Interviewer: A methionine in a helix of the target, an enoyl-CoA hydratase from Actinomycetes, sits among several side chains of our nanobody.

The target is: MPAVLVERDGEITTLTLHRPDALNTLNVDLVRELTDALDAVDEDPGCRVVILTGSGRAFCAGLDLNGYDDDDLDAEQGGVIPMFERQQDIAGLALRLHGLRQPVITAVNGPAAGGGLALVCASDIRIGSTSSVYAVGFIRAGFSACDIGVSWLLPRLVGTGRAHELMLTGRKFTAVEAERYGLLVDLAEPEELLERARSTARAILANPPLSVELTKVGMWAAVESDSFSATVEFENRQQMITAMTEDRGEATAAFLEKRAPRYRRR

The starting binder, numbered sequentially rather than by an antibody scheme, is: QLQLVESGGGLVQAGGSLRLSCTASGSTFNMGWFRQGPGKEREFVASIGVESGSTYYADSVKGRFTISRDNAKNTLYLQMNSLKSEDTAVYYCAALSEGRRGGVNFHWGKGTRVTVSS

This is the structural model for those sequences.
Amino acid sequence: MPAVLVERDGEITTLTLHRPDALNTLNVDLVRELTDALDAVDEDPGCRVVILTGSGRAFCAGLDLNGYDDDDLDAEQGGVIPMFERQQDIAGLALRLHGLRQPVITAVNGPAAGGGLALVCASDIRIGSTSSVYAVGFIRAGFSACDIGVSWLLPRLVGTGRAHELMLTGRKFTAVEAERYGLLVDLAEPEELLERARSTARAILANPPLSVELTKVGMWAAVESDSFSATVEFENRQQMITAMTEDRGEATAAFLEKRAPRYRRR
Amino acid sequence: QLQLVESGGGLVQAGGSLRLSCTASGSTFNMGWFRQGPGKEREFVASIGVESGSTYYADSVKGRFTISRDNAKNTLYLQMNSLKSEDTAVYYCAALSEGRRGGVNFHWGKGTRVTVSS
């Protein structure tokens, strides 16, 4: 039974975390399979938008606290290096989501805690079920809350004051709170969640592929930059690329002719 | 690395014509021209899709400039007619090529100077 389901529908790929009996907790198999799926999607020229969601009642309840049971740390060359490499693999999921060529829409179907919340934060757009619940959670399990990119991502999504309160307390917060804080852009009833995510994906698909890719690169580059003038210079260079594309001309023509555009990524 | 070699710049009187050329050393899927006038930022002039032949022009040059391409020679042209003093600039050939993982590489030529005298 795969720990990650991959479904392609046209130009949208849906990645579903699929360990429902374990609340989609991150184990060796799920981490490996999600890593492989993200790498494959990044290389898939037919995929333009990714939806990430969970199966069952949870999105992802965090790390499997029994660790990677398939890899016995006690029996072999235990110590820092194997543990560090496993930590890199888990944290690598956030880096892959953040750096993915395509926009990532996360449809949060239920509880998202610890590493699960980190994956939510690492996506580009977040939509939550009205039944979703959130917790940083790491600190309540005895770990630092600074894990899997959360210390960088969360303050940039909800502001430093709120992020620090959530990280230091480890408290649960509701879907309504998550929307109010700015973590989620929208709420949907559980049965409507995936269609709301697909509707958002289709709105992205109405735009030129290369323009969307360069927008994602640019928006995160801007967040990482210390210089407004350097940011504007980067924007200017990237805009020269879009100015030369056939798709920019198609976007204008389709708009003026009131028809659906046909993009070639050229 | 892909190379773009421009030629055809020079001095011309207002109302005159000039033809610029640019040869690419490798595969491209879009080519075009930008220009930079004295004290100004570099601006888009025209572009052409390599396979489709579709062309796009800045409003300031529509009807006066024609972009074209010889696919066999991998050479881009810009026919500039009815030249005005405000067309005085360094003209840069530009190209888009395929990069890794669906990426796009952008290339500049070194530019060729066009001076329009009154």

Designer: That is target Met244, against which binder Phe34, Ala94, Leu96 and Phe106 rest. All structures and effects here come from computation, not experiment. Each variant adds one mutation to the reference, the best design so far, and is compared with it.

Interviewer: Tell me whether the binder gains or loses affinity with arginine in place of Gly103.

Designer: It gains predicted affinity and becomes the reference. The glycine only grazes target Arg265. Arginine forms a salt bridge with target Asp42 and a hydrogen bond to the backbone of target Gly99. These apparently outweigh lying against the like-charged target Arg101, and the loss of a bridge between the binder's own Arg101 and target Glu43.

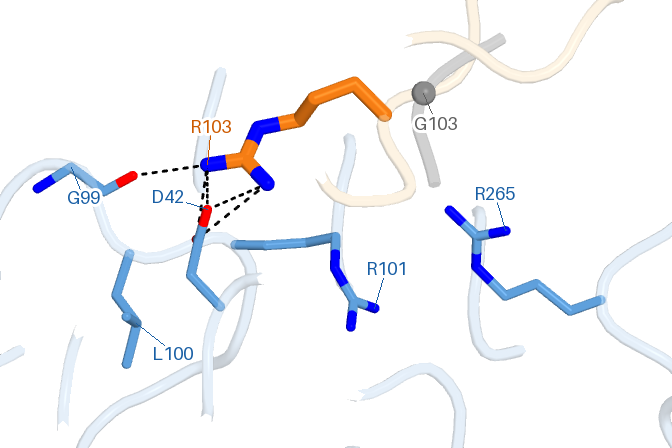
Arginine (orange) in place of Gly103 (gray), with target Asp42, Gly99, Arg101 and Arg265 in blue. Throughout, dashed lines are the polar contacts of just the one model drawn; the text goes by what most predictions agree on, which may be fewer bonds.

Interviewer: Can I order methionine in place of Asn30 without worrying about losing binding?

Designer: No, predicted binding drops sharply. Asparagine lightly touches target Met244, Thr245, Glu246 and Arg266. A longer side chain may not fit there, but the variant has no reliable modelled position to confirm that.

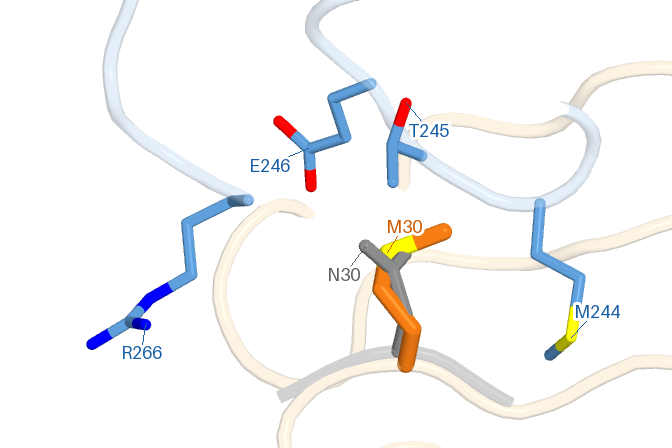
Methionine in place of Asn30, near target Met244, Thr245, Glu246 and Arg266.

Interviewer: Is aspartate in place of Leu96 something I'd regret ordering?

Designer: Probably; computed binding gets far worse. Leucine lies against target Ile241 and Met244, and with aspartate no convincing complex emerges. Burying a charge against those nonpolar side chains is likely costly.

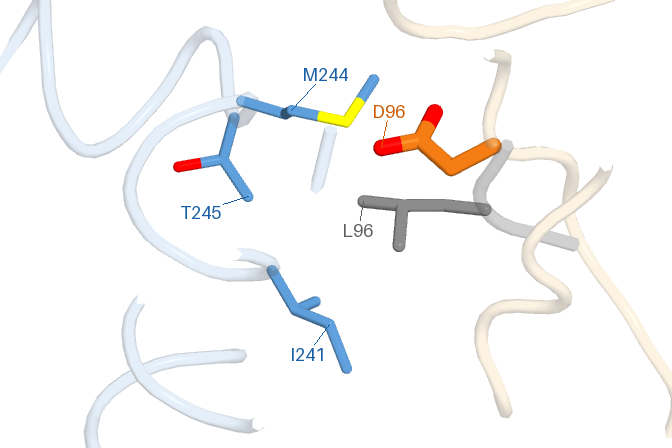
Aspartate in place of Leu96, near target Ile241, Met244 and Thr245.

Interviewer: Does arginine in place of Glu98 make the binder less effective?

Designer: Yes, far less effective in the prediction. Glutamate pairs with target Arg266. The variant's placement is uncertain, but reversing the charge presumably turns attraction into repulsion.

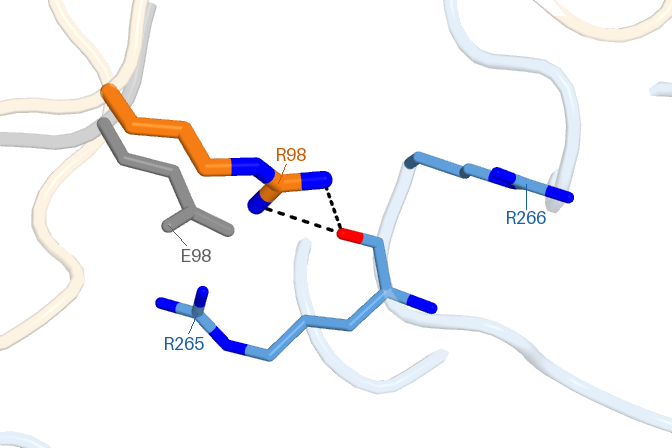
Arginine in place of Glu98, beside target Arg265 and Arg266.

Interviewer: With isoleucine in place of Phe29, does the variant bind more tightly than the reference?

Designer: No, it is predicted to bind much less tightly. The phenyl ring rests on target Arg266, while the variant has no dependable binding geometry. Aromatic faces attract positive groups, which isoleucine probably cannot make up for.

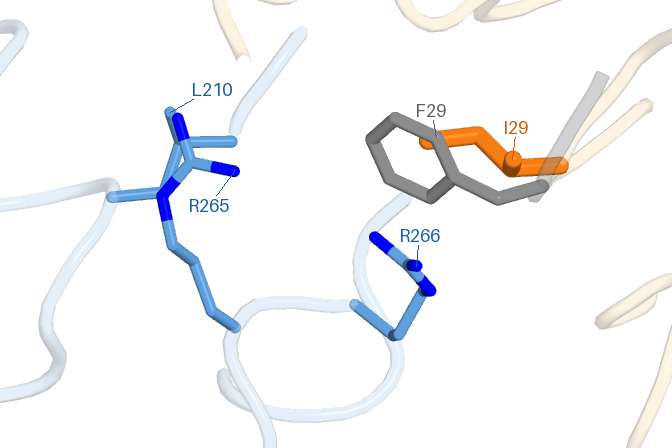
Isoleucine in place of Phe29, with target Leu210, Arg265 and Arg266.

Interviewer: Does affinity rise or fall with aspartate in place of Val104?

Designer: Modelled affinity falls. Valine makes a hydrophobic contact with target Leu210. Where the aspartate would sit is unclear, but a carboxylate seems a poor partner for leucine.

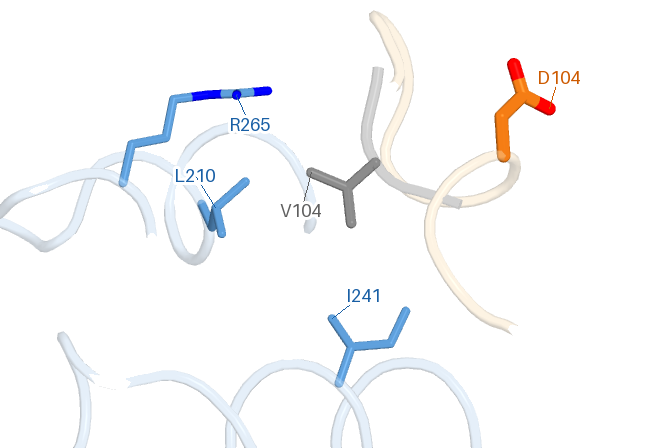
Aspartate in place of Val104, overlaid on the reference pose, with target Leu210, Ile241 and Arg265.

Interviewer: Is glutamate in place of the binder's Arg101 safe to order?

Designer: No, binding is expected to drop. Arginine forms salt bridges with target Asp39 and Asp42. Glutamate instead brings a negative charge near target Asp42 and Glu43, which likely repel it.

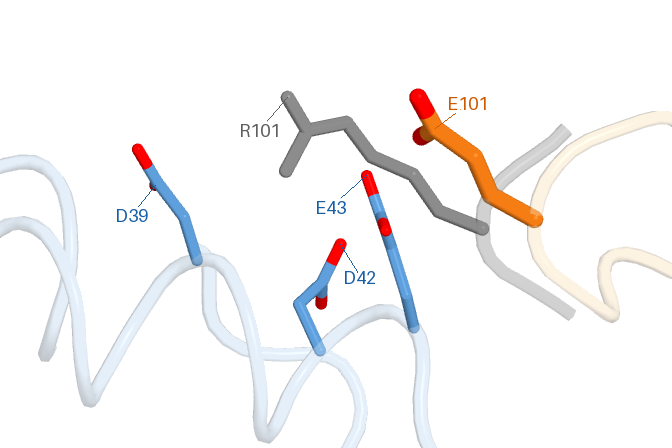
Glutamate in place of binder Arg101, near target Asp39, Asp42 and Glu43.

Interviewer: Would I regret glutamate in place of Asn30?

Designer: Probably; predicted binding is far worse. Asparagine's light contacts include target Glu246, and this variant cannot be placed with confidence. Repulsion could contribute, but neutral methionine also does badly, so length may be the shared problem.

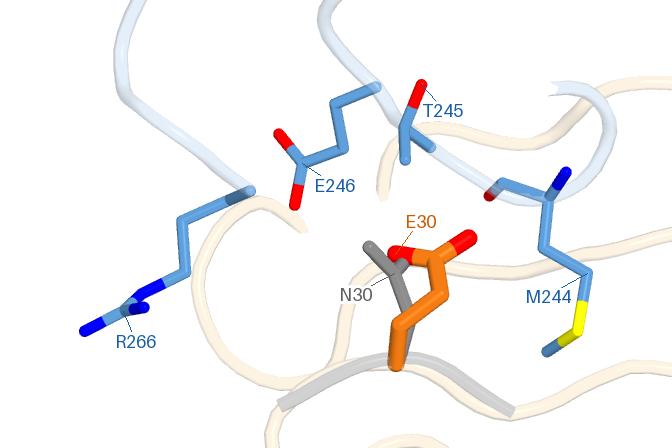
Glutamate in place of Asn30, overlaid on the reference pose, with target Met244, Thr245, Glu246 and Arg266.

Interviewer: Does phenylalanine in place of Ser47 render the binder less effective?

Designer: No, it is predicted to be more effective, and this mutation joins Arg103 in the reference. Serine touches target Met244 and hydrogen-bonds to its backbone. Phenylalanine gives up that bond but spreads across target Met244, Thr245 and Glu246, and the broader contact seems worth more.

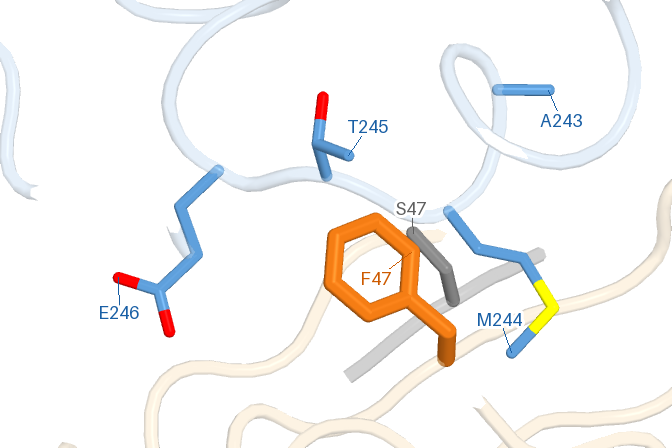
Phenylalanine in place of Ser47, beside target Ala243 through Glu246.

Interviewer: Does glutamine in place of Phe29 give tighter binding than the reference?

Designer: No, computed binding is much weaker. The ring that meets target Arg266 is gone, and no trustworthy arrangement results. With both polar glutamine and nonpolar isoleucine faring poorly, the aromatic ring itself appears to matter.

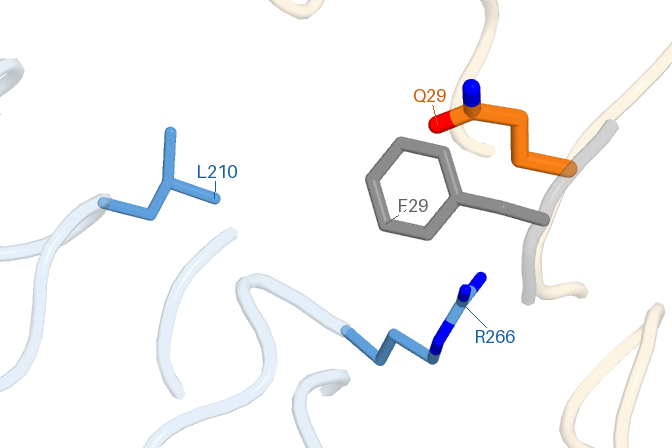
Glutamine in place of Phe29, with target Leu210 and Arg266.

Interviewer: Tell me whether tryptophan in place of Glu98 gains or loses affinity.

Designer: It gains predicted affinity and is carried forward. In the reference, glutamate bridges to target Arg265 and Arg266. Tryptophan instead lies against target Leu210 and Arg265, and binder Val104 picks up a contact with target Ile241. So a negative charge is dispensable here, perhaps because a large ring suits both leucine and arginine without the repulsion a positive side chain would meet.

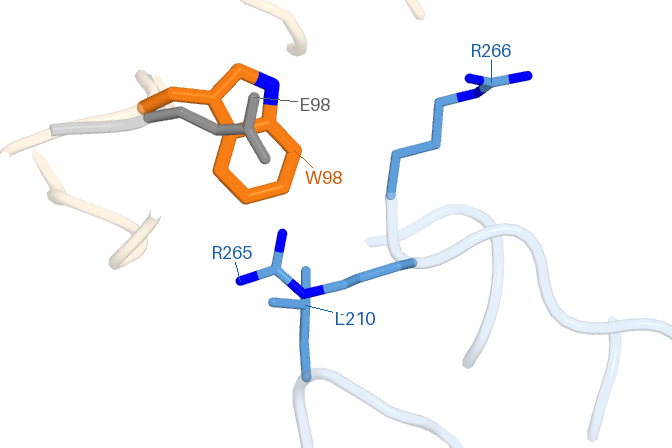
Tryptophan in place of Glu98, with target Leu210, Arg265 and Arg266.

Interviewer: Can I order valine in place of Gly49 without losing binding?

Designer: No, modelled binding declines. Valine presses on target Glu246, which glycine hardly reaches, and binder Tyr56 gains a hydrogen bond to that glutamate. However, binder Ser52 loses its own bond to it, while binder Phe29 and Trp98 lose contact with target Arg266 and Leu210, respectively. The added bulk may nudge the binder out of position.

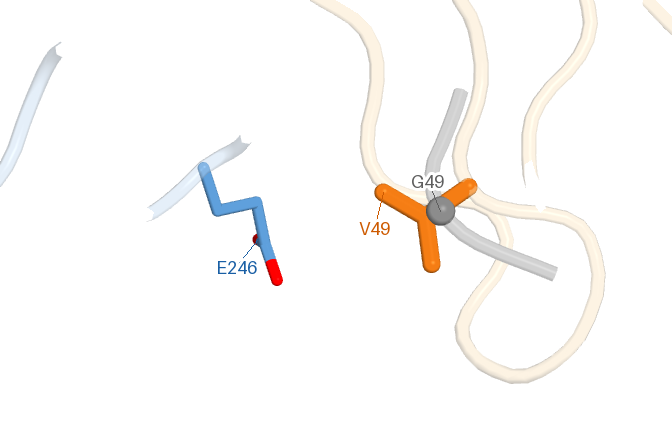
Valine in place of Gly49, beside target Glu246.

Interviewer: Is tyrosine in place of the binder's Arg101 an order I'd regret?

Designer: Probably; binding is predicted to be far worse. Arginine touches target Asp42 and forms a salt bridge with it, whereas tyrosine only leans on target Glu43. Together with the glutamate result, that suggests this acidic patch wants a positive partner.

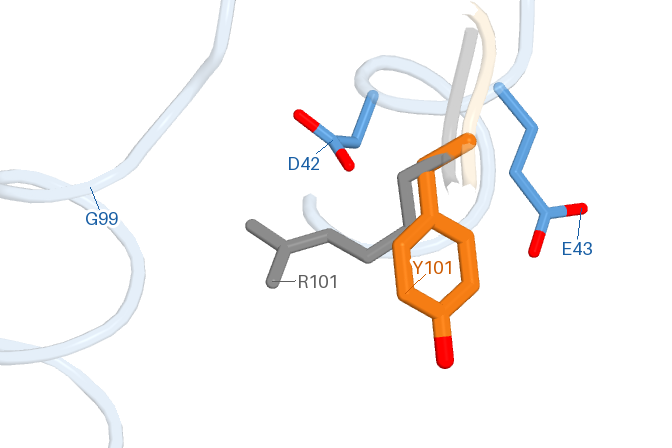
Tyrosine in place of binder Arg101, near target Asp42, Glu43 and Gly99.

Interviewer: Does tyrosine in place of Phe47 leave the binder less effective?

Designer: Yes, less effective as modelled. Tyrosine keeps the contacts with target Met244, Thr245 and Glu246 and adds a hydrogen bond to the Thr245 backbone, but binder Tyr56 no longer rests on Glu246. That loss, or stripping water from the hydroxyl, may outweigh the bond; the contacts don't settle it.

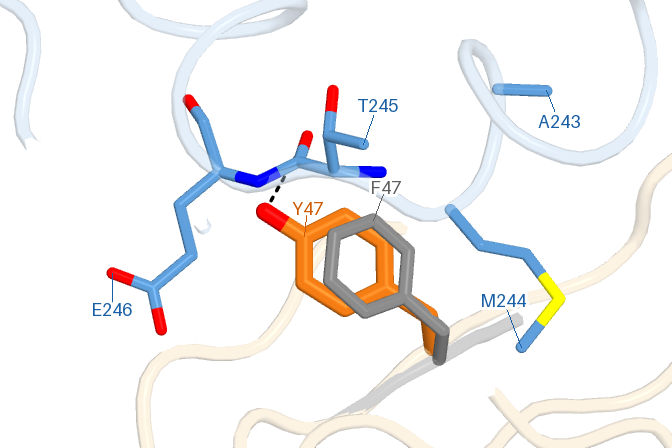
Tyrosine in place of Phe47, beside target Ala243 through Glu246.

Interviewer: With threonine in place of Ser52, does the variant bind more tightly than the reference?

Designer: No, it is expected to bind about as tightly, so the reference keeps serine. Both hydroxyls hydrogen-bond to target Glu246, and threonine's extra contact with that residue seems to add little.

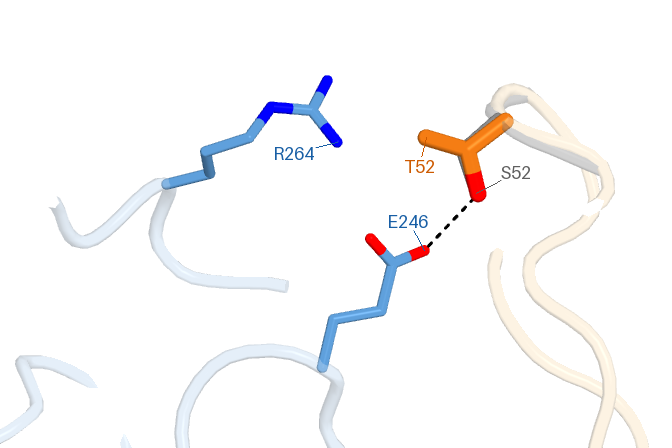
Threonine in place of Ser52, with target Glu246 and Arg264.

Interviewer: Which design comes out best overall?

Designer: The one with arginine in place of Gly103, phenylalanine in place of Ser47 and tryptophan in place of Glu98. Its predicted binding is far better than the starting design's, and its interface is modelled with confidence.

Its sequence is: QLQLVESGGGLVQAGGSLRLSCTASGSTFNMGWFRQGPGKEREFVAFIGVESGSTYYADSVKGRFTISRDNAKNTLYLQMNSLKSEDTAVYYCAALSWGRRGRVNFHWGKGTRVTVSS

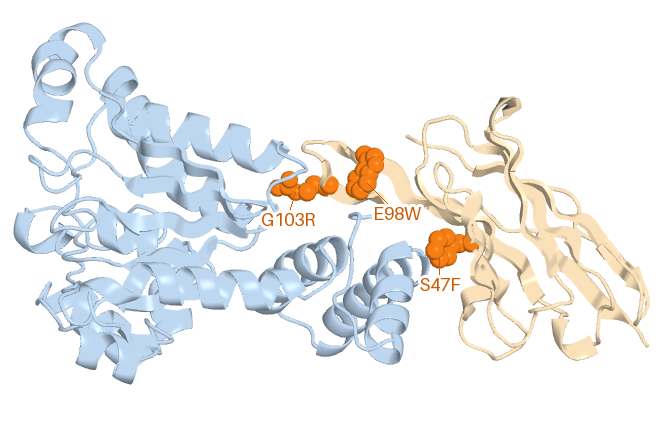
The final complex, with the target pale blue, the binder pale orange and the side chains that differ from the start as orange spheres.

Interviewer: What does this target want from a binder?

Designer: The predictions favor a hydrophobic cover over target Met244 and its neighbors, supplied by binder Phe34, Phe47, Leu96 and Phe106. Around target Asp42 they favor positive charge, from binder Arg101 and Arg103. Target Arg265 and Arg266 suit the aromatic rings of binder Trp98 and Phe29, while target Leu210 suits nonpolar contact from Trp98 and Val104. For target Glu246, either serine or threonine at binder position 52 provides a hydroxyl.

They disfavor acidic side chains at binder positions 96, 101 and 104, a positive one at 98, and losing the ring at 29. Extra size is not always welcome either, so they favor keeping the short Asn30, which hydrogen-bonds to the target's Met244 backbone in the final design, along with glycine at 49 and a ring without a hydroxyl at 47.